# Substitutions in a nanobody against an HTH arsR-type domain

The target is a bacterial HTH arsR-type domain-containing protein.

Target sequence: MQDLKTVIKILKAISDEGRLRIISLLISKKDLCVCEIRDLIGLSQSTISSHLKKLENSGLVNFNKDGKWINYNLDPNLDPGTKKLLKNIISIIKDDPRIRDDLARLVNVNREDICNRQ

Starting binder, a nanobody numbered sequentially along its chain: QVQLVESGGGLVQAGGSLRLSCAASGFTDEFGIFHWYRQAPGKEREWVAAILTVGGFTHYADSVKGRFTISRDNAKNTVYLQMNSLKPEDTAVYYCNVDYLDDRRGMRDYWGQGTQVTVSS

Co-folded model of the target and the binder:
């Protein structure tokens, strides 16, 4: 179970359009790198990296290295209630045009095509 | 834990059709991406198609676009691959895979055992 202070930290971390869009990707697909997230959302790499850092500091997101790639995921140690909260929030907004466009692009992401162009 | 069981494979003549099924048990969530992959003898496993469970968005490999259709029955927790206008080069073992946010373990990928599709000329 999460305490009040932890929940407030989580709510502050996702109280941003860009960070909610990133969360919608990470609840749906394993192992996304910064350049994939950047391509999907259409913000600068520095902005995406800043968002990922804020999400990481809140305990929502972590990363691991896989060869030359840094893979971002929702933290595997997240409380099940927190995972359900995130899923419910994204479910509420799933028909928003921006979320729909992000998710439509997510299904066809090819890391090598996207990230090698950088 | 999520388990995936493929069925519907078999022997078919070129130009024919088959419908593959991937029954998912332990998957009760609105989120995740289902994939079909295939592996021909002596070749690398290749991606075929994907469907995002939320929104139902689909994507296909160029080699199957227009011939194969991926779909999902949410009520039965089953993903299908309708394969039309089959060619001998479609011969492979077909695998179902899902990326899924597990309540206890975070994002995990799960694989089925595969189902054989053989297309004779």

All structures and outcomes here are computed by a structural model, so they are plausible predictions that no measurement has confirmed.

1. Problem: Binder D29, in CDR1, lies against target K87 and forms a salt bridge with it. Is the binder predicted to bind better with D29Y? Solution: No, about the same. Y29 finds no lasting contact, and binder E30 loses its bonds to target S91 and K94, while binder D99 gains a hydrogen bond to the backbone of target K30. These exposed polar contacts may be worth little, or the gain may offset the losses. The starting design remains the baseline, the best design so far.

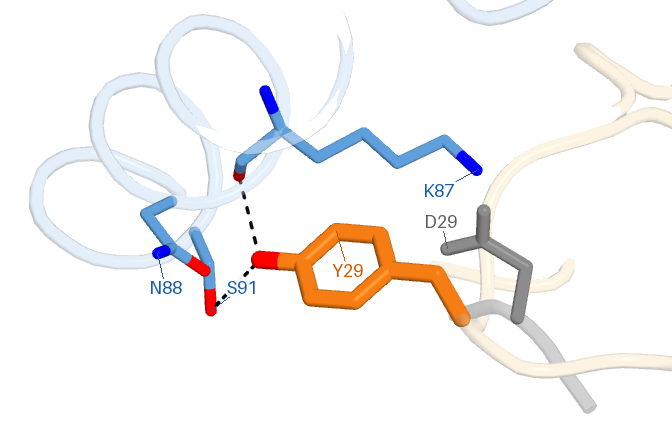
D29Y beside target K87, N88 and S91, with the old side chain gray, the new one orange and target residues blue. Each close-up shows one of several predicted models, with close polar atoms joined by dashes; a bond that most other predictions lack is treated as absent in the text.

2. Problem: Binder R104, in CDR3, only grazes target P76 and K83. Is the target expected to be bound less tightly after R104Y? Solution: No, about equally tightly. The tyrosine rests against target P80. Aromatic rings often pair well with proline, but this contact seems too peripheral to matter, and the substitution is dropped.

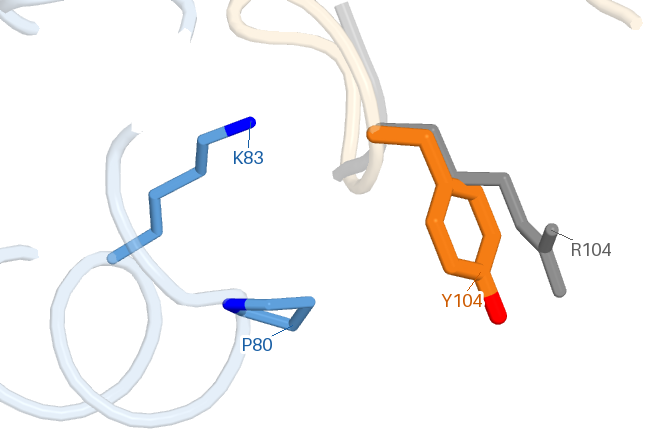
R104Y with target P80 and K83.

3. Problem: Binder H59, in CDR2, sits against target V107 and N108, while G106, in CDR3, brushes target P76 and K83. After H59M and G106L together, how well is this binder predicted to bind? Solution: Probably far less well than before. The model cannot place the mutant reliably, so there are no contacts to explain the result. Methionine may suit target N108 poorly, or the loop may need glycine's flexibility. Neither substitution is kept.

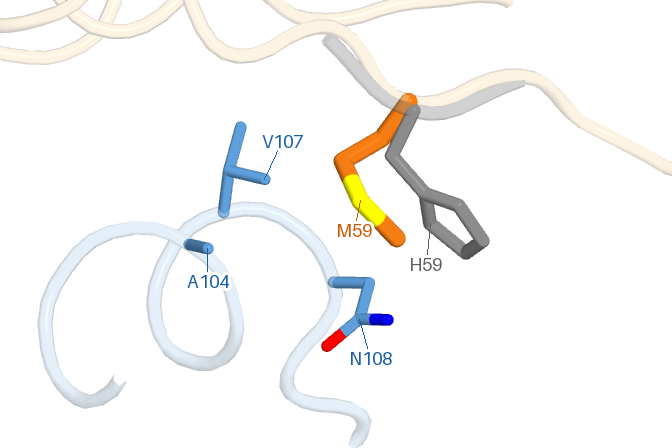
H59M, with the mutant laid onto the earlier pose, near target A104, V107 and N108.

4. Problem: Binder D109, in CDR3, forms a salt bridge with target K30. Does the model predict better binding with D109E? Solution: No, about the same. Glutamate keeps the charge, but its longer side chain makes no persistent contact with the target. The bridge to this loop lysine therefore appears dispensable. The baseline is unchanged.

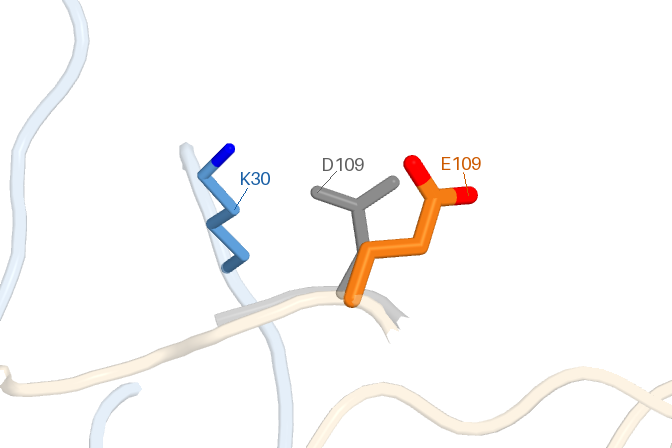
D109E and target K30.

5. Problem: Binder D103, in CDR3, makes a backbone hydrogen bond to target K83 and a salt bridge with target K87. Will predicted binding weaken after D103V? Solution: No, it is predicted to tighten. Valine keeps the backbone bond and nestles against target K83, K84 and K87. Binder D29 stops leaning on target K87, and binder D102 loses its backbone bond to target K83. Lysines have long hydrocarbon stems, and covering them along this helix probably pays more than an exposed charge pair does. This mutant becomes the baseline.

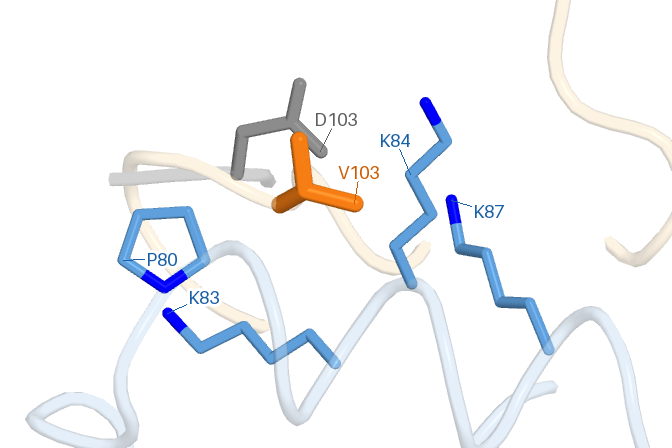
D103V among target P80, K83, K84 and K87.

6. Problem: Binder F31, in CDR1, lies among target I27, K87, I90 and S91, with a backbone hydrogen bond to target S28. Binder D109 pairs with target K30. How well is the binder expected to bind with both F31Y and D109A? Solution: Probably far less well. Y31 hydrogen-bonds to the backbone of target K87 and S91 and still meets K87 and I90, but loses I27 and S28. A109 hardly reaches target K30. Since losing that bridge costs little in mutant 4, the likelier culprit is a hydroxyl forced into a largely nonpolar site, though F31Y is not tested alone. Both substitutions are discarded.

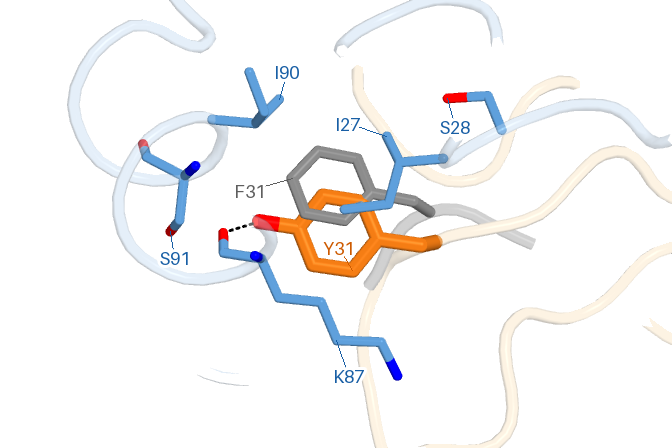
F31Y with target I27, S28, K87, I90 and S91.

7. Problem: Binder V54, in CDR2, touches target K94. Binder L101, in CDR3, contacts target I27, L74, K83 and K87, and its backbone hydrogen-bonds to K87. Is binding predicted to improve with V54N and L101N? Solution: No, it is much worse. N54 only skims target I90, K94 and L103. N101 holds on to target K87 alone, and the salt bridges to target K94 and K30 also go. Polar amides probably cover these hydrocarbon surfaces poorly, although the damage cannot be divided between the substitutions. The baseline stands.

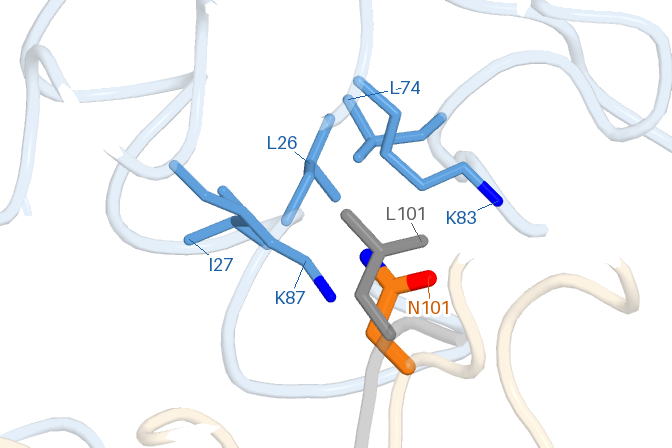
L101N near target L26, I27, L74, K83 and K87.

8. Problem: Binder F57, in CDR2, covers target R100, L103 and A104 on one helix. Is the target expected to be held less tightly after F57E? Solution: Yes, less tightly. Glutamate touches only target A104 and forms no salt bridge with R100. The broad ring seems to matter for covering the leucine and the arginine's stem, and small gains in contact elsewhere do not compensate. F57 stays.

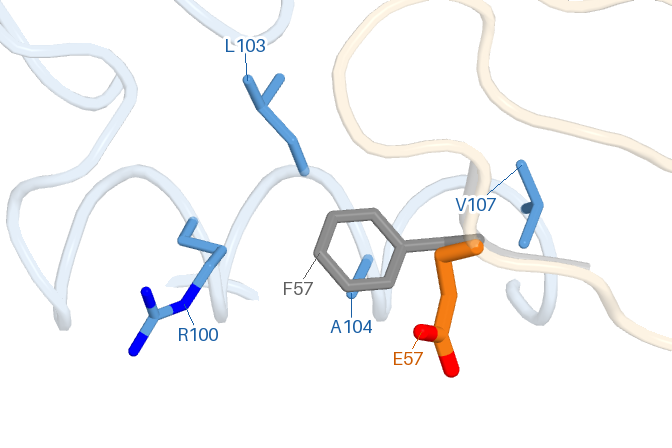
F57E facing target R100, L103, A104 and V107.

9. Problem: Binder E30, in CDR1, hydrogen-bonds to target S91 and forms a salt bridge with target K94. Binder L101 lies among target I27, L74, K83 and K87. After E30R and L101G, how does the binder fare? Solution: It is predicted to bind less well than before. R30 has no stable partner, G101 makes a backbone-to-backbone hydrogen bond with target I27, and the binder shifts position. Binder D99 gains a salt bridge with target K29, but binder V103 loses its backbone bond to target K83. Removing leucine's bulk and putting a positive charge near a lysine could each contribute. Neither is carried forward.

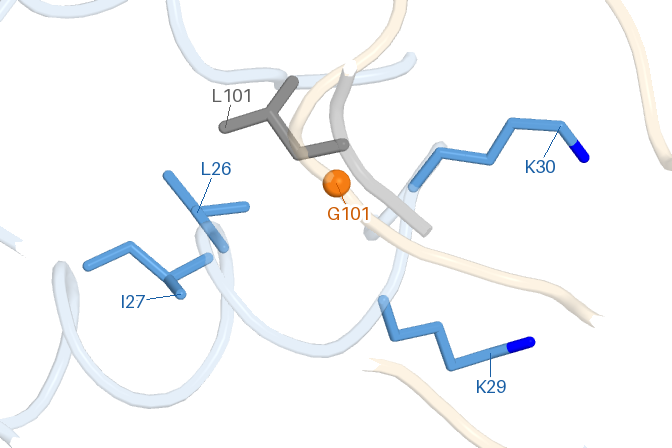
L101G, with the old binder laid onto the new pose, near target L26, I27, K29 and K30.

10. Problem: Binder I33, in CDR1, rests against target K29 and L106. Does I33M give better predicted binding? Solution: Yes, better. Methionine retains those contacts and extends to target V107. Binder D99 also settles against target K30 and bonds to its backbone, while binder Y100 gains a hydrogen bond to target K87. A longer, flexible nonpolar chain may fit here more easily than branched isoleucine, letting CDR3 seat more closely. I33M joins D103V in the baseline.

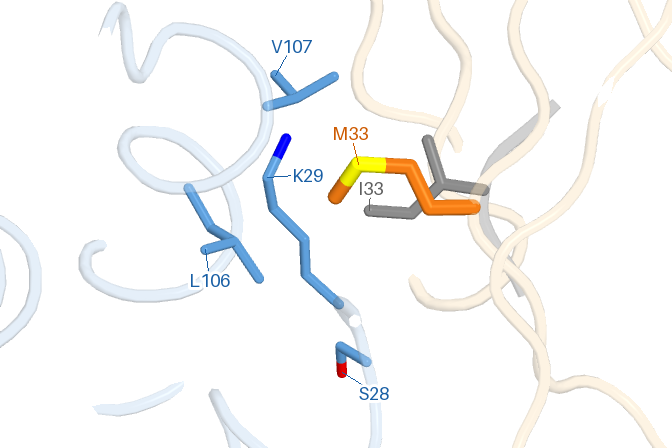
I33M with target S28, K29, L106 and V107.

11. Problem: Binder R104 is at the fringe of target P76 and K83, while binder M107, also in CDR3, lies along target I27, K29 and K30. Is the target predicted to be bound less tightly after R104E and M107W? Solution: No, more tightly. E104 meets target P80, and W107 spans target I27, S28, K29 and K30. This comes despite binder M33 leaving target K29 and L106, and binder D99 losing its bond to target K30. The large indole may cover the helix end and loop better, and glutamate may suit the lysine-rich surroundings, but their shares are unknown. Both enter the baseline.

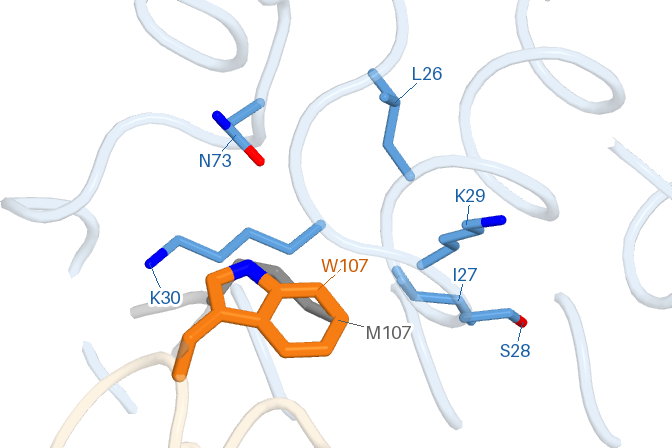
M107W beside target L26, I27, S28, K29, K30 and N73.

12. Problem: Binder H59 now contacts target V107 and N108 and hydrogen-bonds to N108. After H59Q, how well is this binder expected to bind? Solution: Probably about as well as before. Glutamine reproduces the contacts and the hydrogen bond, and binder L52 picks up target V107. An amide can apparently stand in for histidine's polar ring here. With no clear gain, H59 remains.

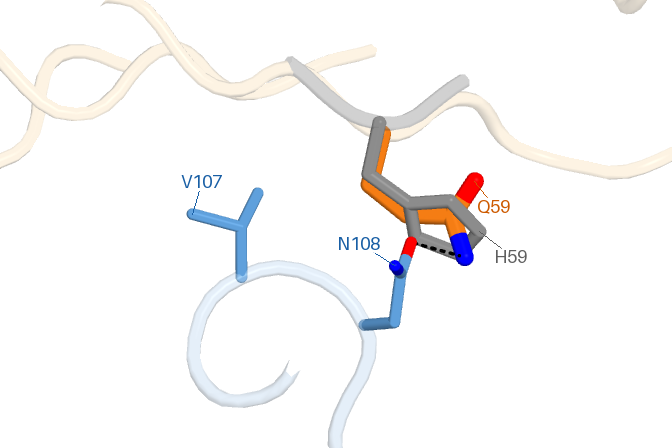
H59Q next to target V107 and N108.

13. Problem: Binder V103 sits against target K83, K84 and K87. Is the binder expected to bind better with V103T? Solution: No, about the same. Threonine touches the same lysines and makes a backbone hydrogen bond to target K83. Its shape closely matches valine's, which suggests that a compact, uncharged, branched side chain matters more than strict hydrophobicity. The baseline keeps valine.

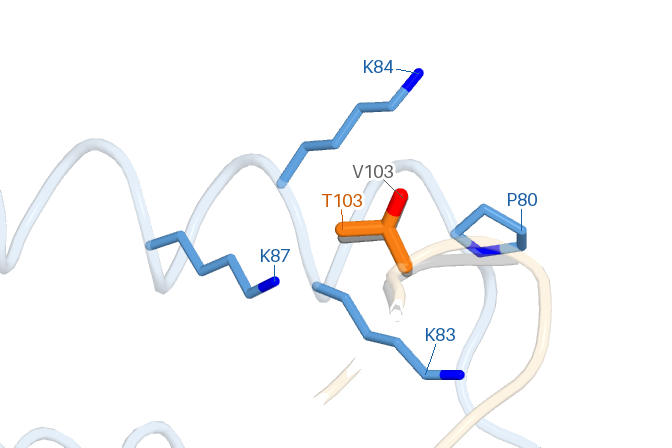
V103T with target P80, K83, K84 and K87.

14. Problem: Binder L52, in CDR2, touches target L103. Will the modelled grip on the target loosen after L52F? Solution: Yes, greatly. Phenylalanine reaches target S28, L103 and V107, but the binder moves. Binder F31 gains contact with target L74 and K83, while binder D29 and E30 lose their bonds to target K87, S91 and K94. The ring is probably too bulky for this site, so its added contacts come at the expense of the overall fit. L52 is retained.

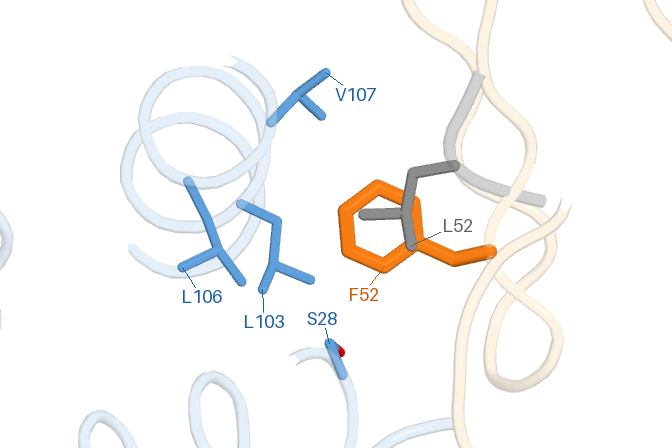
L52F among target S28, L103, L106 and V107.

15. Problem: Binder F31 lies among target I27, K87, I90 and S91, and binder L52 meets target L103. With F31D and L52F together, how well is the binder predicted to bind? Solution: Probably much less well. D31 forms a salt bridge with target K87 but gives up I27, I90 and S91. F52 contacts target S28 and L103, and binder E30 again loses its bonds. L52F alone already causes a large predicted loss, so the cost of F31D is uncertain, but its salt bridge brings no rescue. The mutant is set aside.

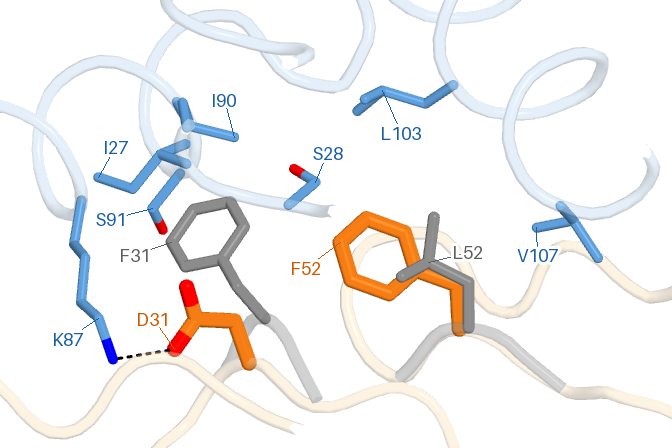
F31D and L52F with target I27, S28, K87, I90, S91, L103 and V107.

16. Problem: Binder F31 occupies its site between target I27, K87, I90 and S91, and binder V103 covers target K83, K84 and K87. Do F31N and V103I improve predicted binding? Solution: No, they make it worse. N31 touches only target I27, and binder E30 loses its bridge to target K94. I103 contacts target P80, K84 and K87, with a backbone bond to K83. Since isoleucine preserves much of valine's role, the missing ring is the likelier cause, though neither substitution is isolated. The baseline does not change.

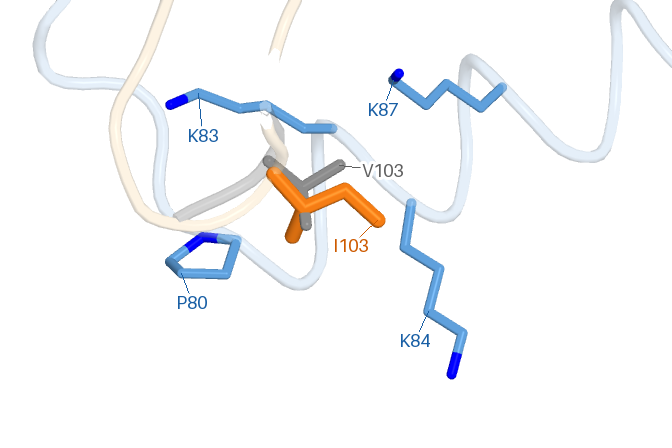
V103I near target P80, K83, K84 and K87.

17. Problem: Binder D99, in CDR3, currently has no consistent contact with the target, and binder W107 spans target I27, S28, K29 and K30. Is the target expected to be bound less tightly after D99Q and W107M? Solution: Yes, less tightly. Q99 hydrogen-bonds to the backbone of target K30, and M107 touches the same residues as tryptophan, so these contacts do not explain the loss. Methionine may cover less surface, or removing a negative charge near target K29 and K30 may hurt. Neither substitution is adopted.

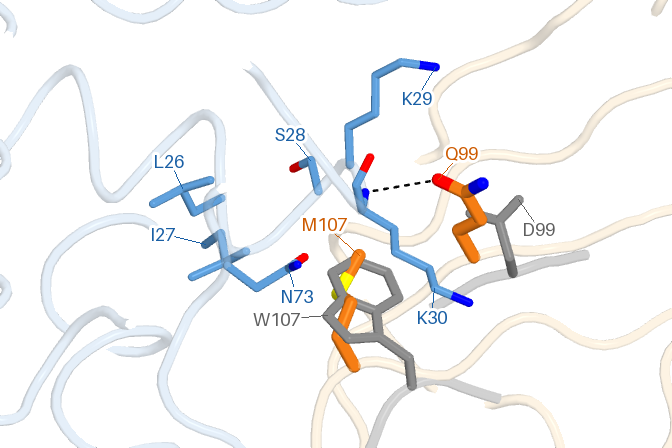
W107M and D99Q with target L26, I27, S28, K29, K30 and N73.

The best design overall is mutant 11, which carries I33M, D103V, R104E and M107W. It is predicted to bind far better than the starting design, and its interface is modelled with confidence.

Final binder sequence: QVQLVESGGGLVQAGGSLRLSCAASGFTDEFGMFHWYRQAPGKEREWVAAILTVGGFTHYADSVKGRFTISRDNAKNTVYLQMNSLKPEDTAVYYCNVDYLDVERGWRDYWGQGTQVTVSS

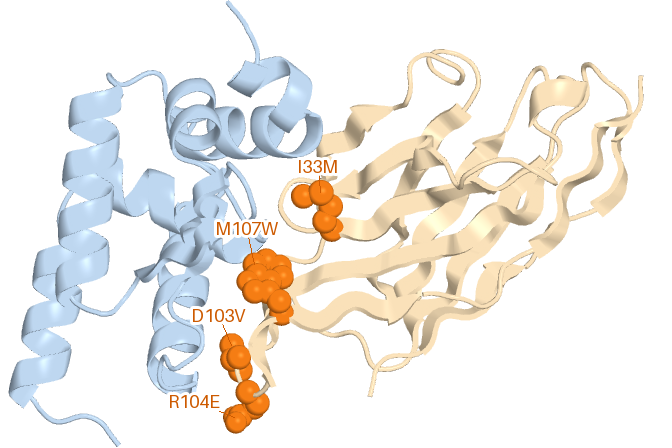
The final complex, with the target pale blue, the binder pale orange and the side chains that differ from the start as orange spheres.

For this target, the predictions favor well-fitted, mostly nonpolar coverage, including over the stems of its lysines. They favor binder F31 between target I27, K87, I90 and S91, the ring of binder F57 over target R100, L103 and A104, and the smaller binder L52 against target L103. Binder V54, by target K94 and L103, and binder L101, by target K87, appear best left hydrophobic, although the evidence for them and for F31 comes from paired substitutions.

At binder position 103, the predictions prefer compact valine or threonine to aspartate against target K83, K84 and K87. Methionine is favored over isoleucine at binder position 33, though its direct contacts fade in the final design. Binder W107, across target I27 to K30, is favored in combination with binder E104. Binder position 59 accepts histidine or glutamine, either of which can hydrogen-bond to target N108.

The predictions argue against enlarging binder L52 to phenylalanine, replacing the hydrophobic anchors with polar or charged residues, and combining H59M with G106L. The salt bridges from binder D29 and D109 seem expendable, so the target's many positive charges are not, by themselves, a reason to trade a close nonpolar fit for an acidic side chain.